Researcher: A loop tyrosine on this target, the replicative DNA helicase of Gammaproteobacteria, touches both chains of the starting antibody Fv. Numbering runs sequentially along each chain.

Target: MSEIKDRQMEGLKLPPHSLEAEQSVLGGLMIDNERWDNVSERVTADDFYSRPHRTIFAQMQRLLELGKPIDLITLSEALEQNAELESVGGFAYLAELSKKYAKCSQY

Starting design: VH: QVQLVQSGAEVKKPGASVKVSCKASGYTSTSDIIHWVRQAPGQGLEWMGWIRLGRGNTNYAQKVQGRVTMTADTSTSTAYMDLRSLRSDDTAVYYCARMNQDDDTDVWGQGTTVTVSS VL: DIVMTQTPLSLSVTPGQPASISCKSSQSLELTEVTTLLYWYLQKPGQPPQLLIYEASNRASGVPDRFSGSGSGTDFTLKISRVEAEDVGIYYCMQERESPPTFGQGTKVEIK

Modelled complex:
Amino acid sequence: MSEIKDRQMEGLKLPPHSLEAEQSVLGGLMIDNERWDNVSERVTADDFYSRPHRTIFAQMQRLLELGKPIDLITLSEALEQNAELESVGGFAYLAELSKKYAKCSQY
Amino acid sequence: QVQLVQSGAEVKKPGASVKVSCKASGYTSTSDIIHWVRQAPGQGLEWMGWIRLGRGNTNYAQKVQGRVTMTADTSTSTAYMDLRSLRSDDTAVYYCARMNQDDDTDVWGQGTTVTVSS
Amino acid sequence: DIVMTQTPLSLSVTPGQPASISCKSSQSLELTEVTTLLYWYLQKPGQPPQLLIYEASNRASGVPDRFSGSGSGTDFTLKISRVEAEDVGIYYCMQERESPPTFGQGTKVEIK
Repeated sequence: MSEIKDRQMEGLKLPPHSLEAEQSVLGGLMIDNERWDNVSERVTADDFYSRPHRTIFAQMQRLLELGKPIDLITLSEALEQNAELESVGGFAYLAELSKKYAKCSQY
Repeated sequence: QVQLVQSGAEVKKPGASVKVSCKASGYTSTSDIIHWVRQAPGQGLEWMGWIRLGRGNTNYAQKVQGRVTMTADTSTSTAYMDLRSLRSDDTAVYYCARMNQDDDTDVWGQGTTVTVSS
Repeated sequence: DIVMTQTPLSLSVTPGQPASISCKSSQSLELTEVTTLLYWYLQKPGQPPQLLIYEASNRASGVPDRFSGSGSGTDFTLKISRVEAEDVGIYYCMQERESPPTFGQGTKVEIK
């Protein structure tokens, strides 16, 4: 595995211990899919305290198992196909995660 | 169905420590979080911290940071709260609770009375 | 820390009459447009707290439909449409939007 992925994950708090930490993990994964291998080794969906965040993470895992990238569009489409998009806060919340919390994770 | 059974009442002197146990009976998951909440006589509820059973990671209230240690033994399904350097204002009923954000159930222990007096 | 303020702190109600308890938070408790991390508990005399309402408006399992929760953002209300003798106790709102979770001061409900 790439040493670059390991160094990119050094600043993330895993498993997350607050809702803000959960948001940072999810936002970071939406921007940089290369983080997935390191995150998935340390974190499962059950490690997320918040139900919307568990649902989002589970869908990210499913996308990658299908060989698809994770981004705002693919994730929102996958959640909608599974009738979960509104319950996690819709496209608006996913956009908030990708823009606000990914930047706060300091890459 | 899950029940939380706590250890019995304790009487302690200032400066001592107390360790309260909280044993789960019924099914629990390693992803479950056990909260500790206390209530001084005639007062409201005060959150003390939580522990995730399987991973053992914790989050403590600032007021008790440095004096509290929460642990769990997954083989016995028991959570523990150890509060050190006791003061008279630590006199309270201490509850453990499984507060699950994603379902409509909470499980609370019966409470453990800790009295700190000289 | 998010401060939770309940009003009134004490409420004396004639049986069969409605009751309403307000809870205001110092910050928004919304995680998403559909998820608000506000909870209501009842502590009956001599008992541990029991969950009544989760996520602002959803009744917990086994809670009678005379209990309802409403509100959003920073302003929340618990309503009891017809108070019964078994509803006596102290009602708390609680937030989990930010760590630490915090409780309101409690509202004592008594029967006249």

Modeller: That is target Y49, met by heavy I33, heavy H35 and light E96. None of these binders has been made or tested; structures and binding effects alike are predictions.

Researcher: The first round pairs heavy D102→S with light T35→I. The aspartate forms a salt bridge with target R54, and the threonine rests on target P52. Stronger or weaker?

Modeller: Much weaker, by prediction, with no reliable bound arrangement. Losing the charge pair may matter, but the two effects can't be separated.

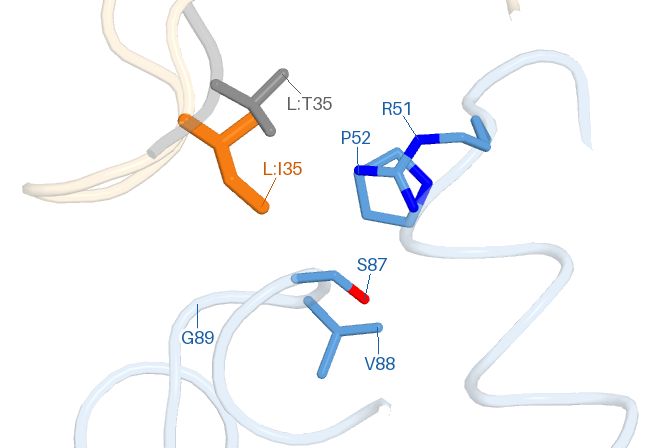
Light T35→I, old side chain gray and new orange, with target R51, P52 and S87 in blue. The close-ups each come from a single predicted structure, whose polar contacts are dashed; the text goes by what most predictions agree on, which may be fewer bonds.

Researcher: Tighter or looser after light T35→Y alone, at that same contact with target P52?

Modeller: Looser than the start, as modelled. The tyrosine reaches target R51 as well as P52, so the contacts don't explain the loss.

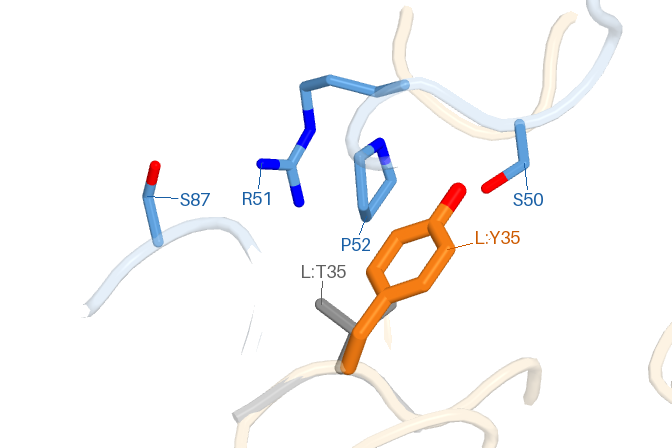
Light T35→Y beside target S50, R51, P52 and S87.

Researcher: Would light T35→V, again beside target P52, hurt the grip?

Modeller: Yes, predicted binding falls sharply, and the Fv has no dependable placement. Valine is nearly threonine's shape, with a methyl replacing the hydroxyl, so this position probably prefers something small and polar.

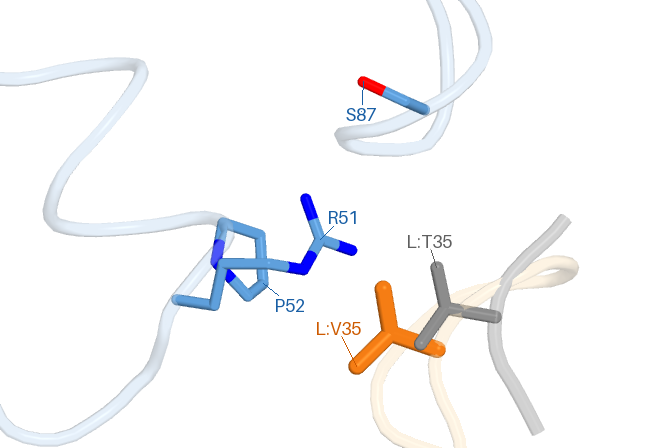
Light T35→V beside target R51, P52 and S87.

Researcher: Next come heavy H35→F and light R97→W. The histidine lies against target Y49 and hydrogen-bonds to it; the arginine grazes target L19 and Q23. A stronger or weaker binder?

Modeller: Far weaker in the prediction, with no trustworthy complex. Phenylalanine cannot make that hydrogen bond and tryptophan adds bulk; either could be responsible.

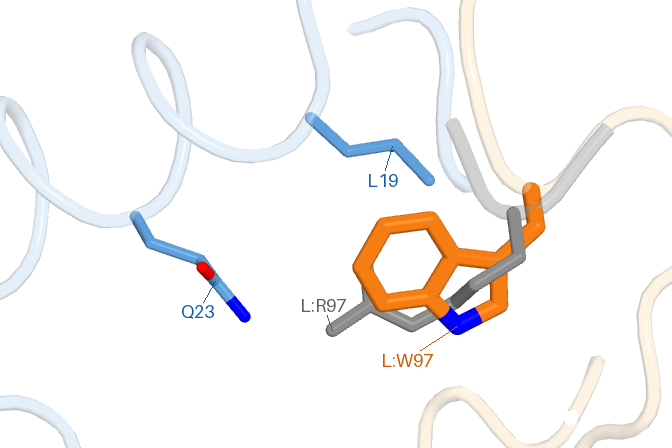
Light R97→W near target L19 and Q23.

Researcher: Light T32, in CDR-L1, sits against target V88, G89 and Y93. Tighter or looser after T32→I?

Modeller: Much looser, as computed, and its position on the target is uncertain. A larger, purely nonpolar side chain may fit poorly so close to the target's backbone.

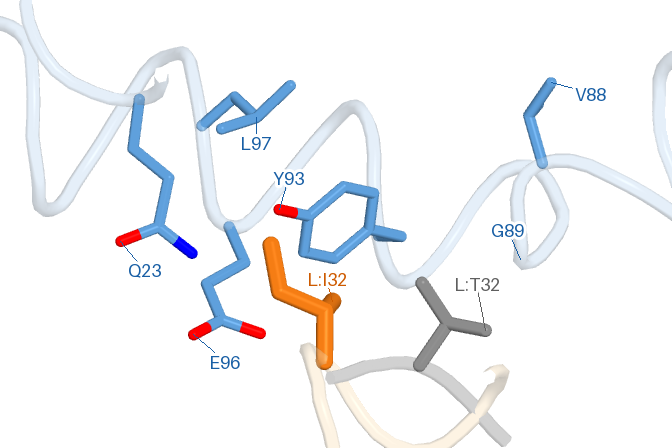
Light T32→I, overlaid on the earlier design's pose, with target V88, G89 and Y93.

Researcher: Light P101, in CDR-L3, makes no consistent target contact. Would P101→F hurt the grip?

Modeller: No, it is predicted to improve it, making this the best design so far. The phenylalanine meets target Y49, which heavy W50 now touches too, while light L31 gains target P52. Surrounding the tyrosine with aromatic rings probably buries it better.

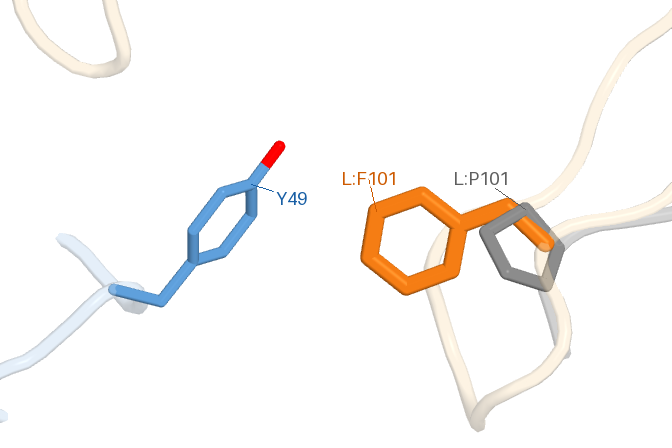
Light P101→F with target Y49.

Researcher: Carrying light F101 forward, take light L37→Y, where the leucine just brushes target L19. Stronger or weaker?

Modeller: Far weaker is the prediction, and no clear binding arrangement emerges. There may be no room for the ring, though so slight a contact explains little.

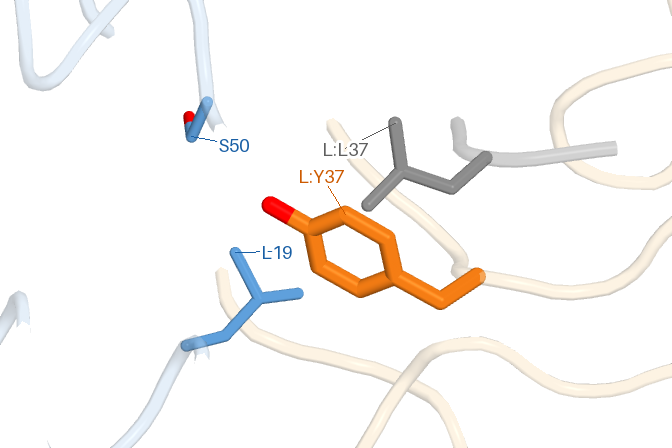
Light L37→Y near target L19 and S50.

Researcher: Light L31 lies against target P52, H53 and Y93, and light R97 skims target L19 and E20. Tighter or looser after L31→N with R97→L?

Modeller: Much looser, by prediction, with no reliable placement. Asparagine may suit that ring-lined patch less than leucine does, but losing the arginine could also contribute.

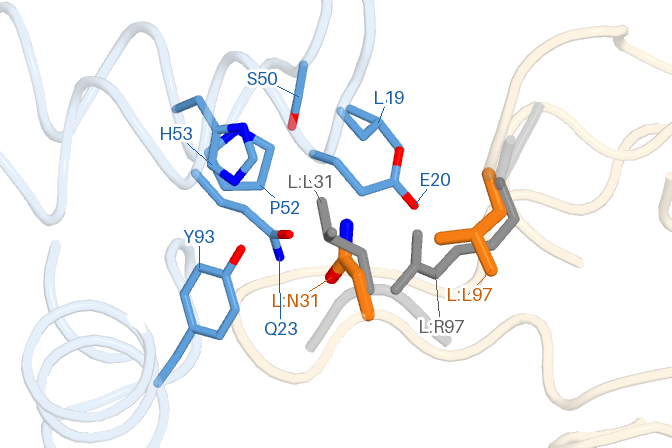
Light L31→N and R97→L, overlaid on the earlier design's pose, with target L19, E20, P52, H53 and Y93.

Researcher: Light E96 touches target Y49 and hydrogen-bonds to it. Would E96→Y hurt the grip?

Modeller: Yes, expected binding drops steeply, leaving the complex uncertain. Another ring may crowd the tyrosine, where the slimmer glutamate fits.

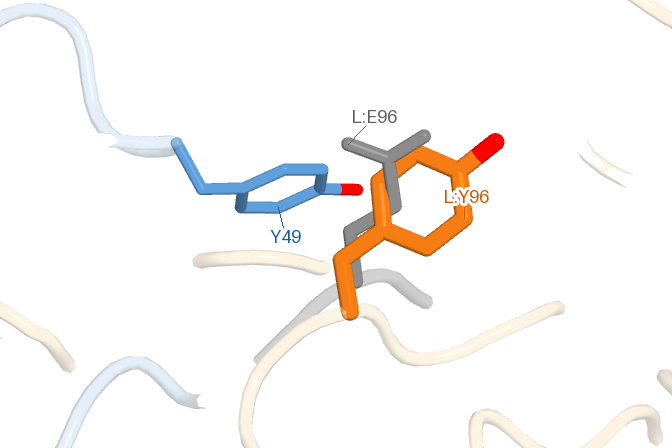
Light E96→Y with target Y49.

Researcher: Now heavy H35→W with heavy N57→T. The histidine hydrogen-bonds to target Y49, and the asparagine rests on target P15. Stronger or weaker?

Modeller: Stronger, as modelled, so both join light F101 in the best design so far. Tryptophan, which also has a ring NH, keeps the bond to target Y49. Heavy T57 meets target H17, and the backbone of heavy T58 gains a hydrogen bond to that histidine. Meanwhile light E96 loses its bond to target Y49, and light L31 leaves target P52. The closer hold on the histidine may outweigh those losses, but neither substitution can be credited alone.

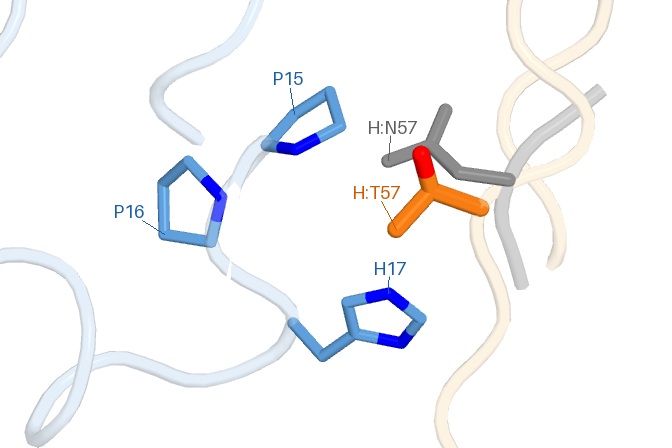
Heavy N57→T beside target P15, P16 and H17.

Researcher: In that design, light R97 only grazes target L19. Tighter or looser after R97→W by itself?

Modeller: Far looser, the prediction says. Tryptophan does settle against target L19, so the contacts don't account for it. Perhaps this position at the interface's edge needs a charged, water-friendly side chain.

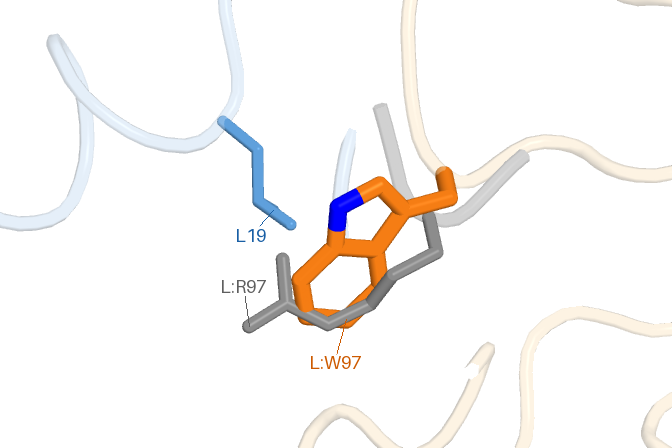
Light R97→W with target L19.

Researcher: Heavy T57 touches target H17, and light T32 touches target G89 and Y93. Would heavy T57→F with light T32→N hurt the grip?

Modeller: Yes, it is expected to weaken binding. The asparagine keeps both contacts and adds a hydrogen bond to the backbone of target V88, while the phenylalanine rests on target P15 instead of H17. Leaving the histidine may be the cost, though the pairing leaves that open.

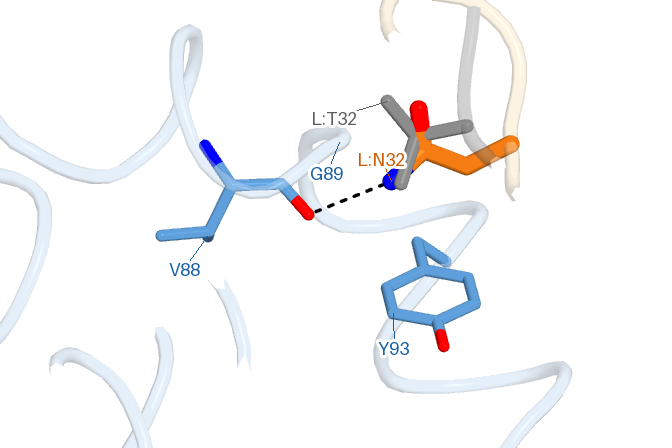
Light T32→N beside target V88, G89 and Y93.

Researcher: Heavy W50 spans target H17 and Y49, and light F101 also meets that tyrosine. With heavy W50→F and light F101→L, stronger or weaker?

Modeller: Much weaker, as computed. Both leave the tyrosine: heavy F50 meets target P16, and light L101 meets target H17. Heavy W35 loses its hydrogen bond, and heavy T57 and T58 let go of the histidine. Light E96 regains its bond to target Y49 and light S99 reaches target H17, but apparently that cannot make up for the larger rings.

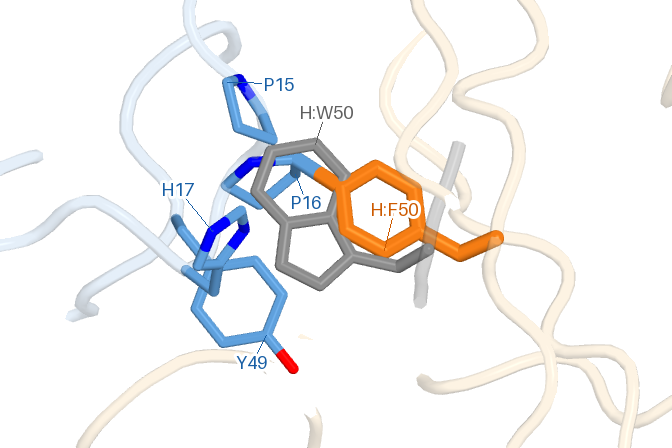
Heavy W50→F among target P15, P16, H17 and Y49.

Researcher: Heavy W35 hydrogen-bonds to target Y49. Heavy R55 forms a salt bridge with target D47 and bonds to the backbone of target R42. Tighter or looser after W35→V with R55→H?

Modeller: Far looser, by prediction. Valine makes no lasting contact, and heavy W50 and light F101 both lose target Y49, although light E96 bonds to it again. The histidine touches target P15 and hydrogen-bonds to target D47, without the salt bridge or backbone bond. A looser aromatic pocket and the lost charge pair may both contribute.

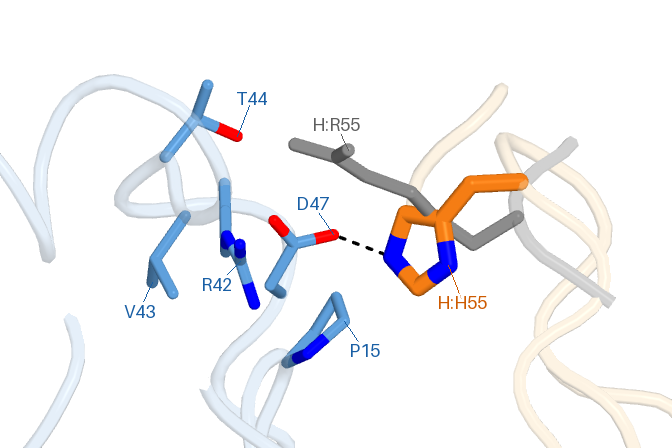
Heavy R55→H near target P15, R42 and D47.

Researcher: Heavy R52 lies on target D47 and hydrogen-bonds to the backbone of target D46 and D47. Would R52→G hurt the grip?

Modeller: Yes, severely in the prediction, with no convincing bound arrangement. Glycine has no side chain to make those bonds, and it may also leave CDR-H2 too flexible.

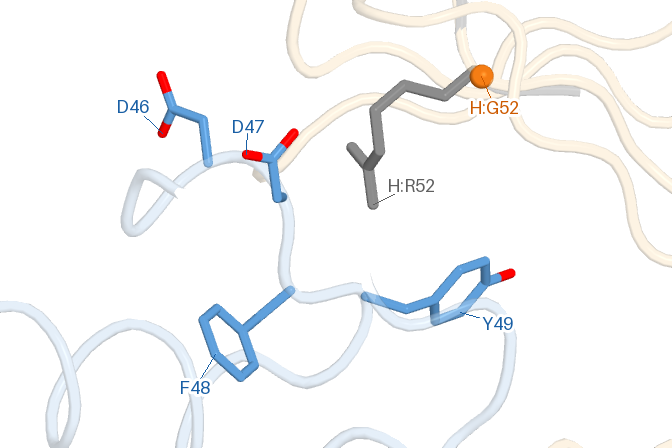
Heavy R52→G, overlaid on the earlier design's pose, with target D46, D47, F48 and Y49.

Researcher: Which design is best overall?

Modeller: The one carrying light P101→F, heavy H35→W and heavy N57→T. It is predicted to bind far better than the start, with moderate confidence in its interface.

Final design: VH: QVQLVQSGAEVKKPGASVKVSCKASGYTSTSDIIWWVRQAPGQGLEWMGWIRLGRGTTNYAQKVQGRVTMTADTSTSTAYMDLRSLRSDDTAVYYCARMNQDDDTDVWGQGTTVTVSS VL: DIVMTQTPLSLSVTPGQPASISCKSSQSLELTEVTTLLYWYLQKPGQPPQLLIYEASNRASGVPDRFSGSGSGTDFTLKISRVEAEDVGIYYCMQERESPFTFGQGTKVEIK

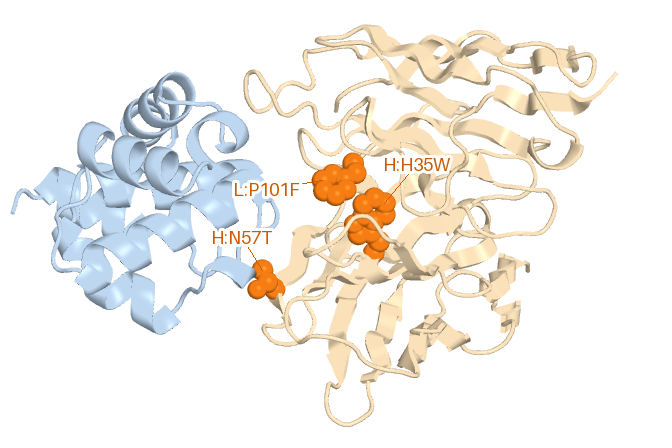
The final complex, target pale blue and binder pale orange, with side chains that differ from the start as orange spheres.

Researcher: So what does this target want from a binder?

Modeller: The predictions favor enclosing target Y49 with aromatic rings at heavy 50 and light 101, a hydrogen-bonding ring at heavy 35, and heavy I33 and light E96 alongside. Target H17 is held by heavy W50, a compact threonine at heavy 57, and hydrogen bonds from heavy T58 and N59. Arginines at heavy 52 and 55 suit the acidic stretch at target D46 and D47, while heavy Q101 bonds to target F48, Y49 and R54.

On the light chain, they favor keeping small polar threonines at 32 and 35, leucines at 31 and 37, and arginine at 97. They disfavor shrinking the rings around the tyrosine, removing those heavy-chain arginines, and adding the large rings tried at light 35, 37, 96 and 97, even where those make extra contact.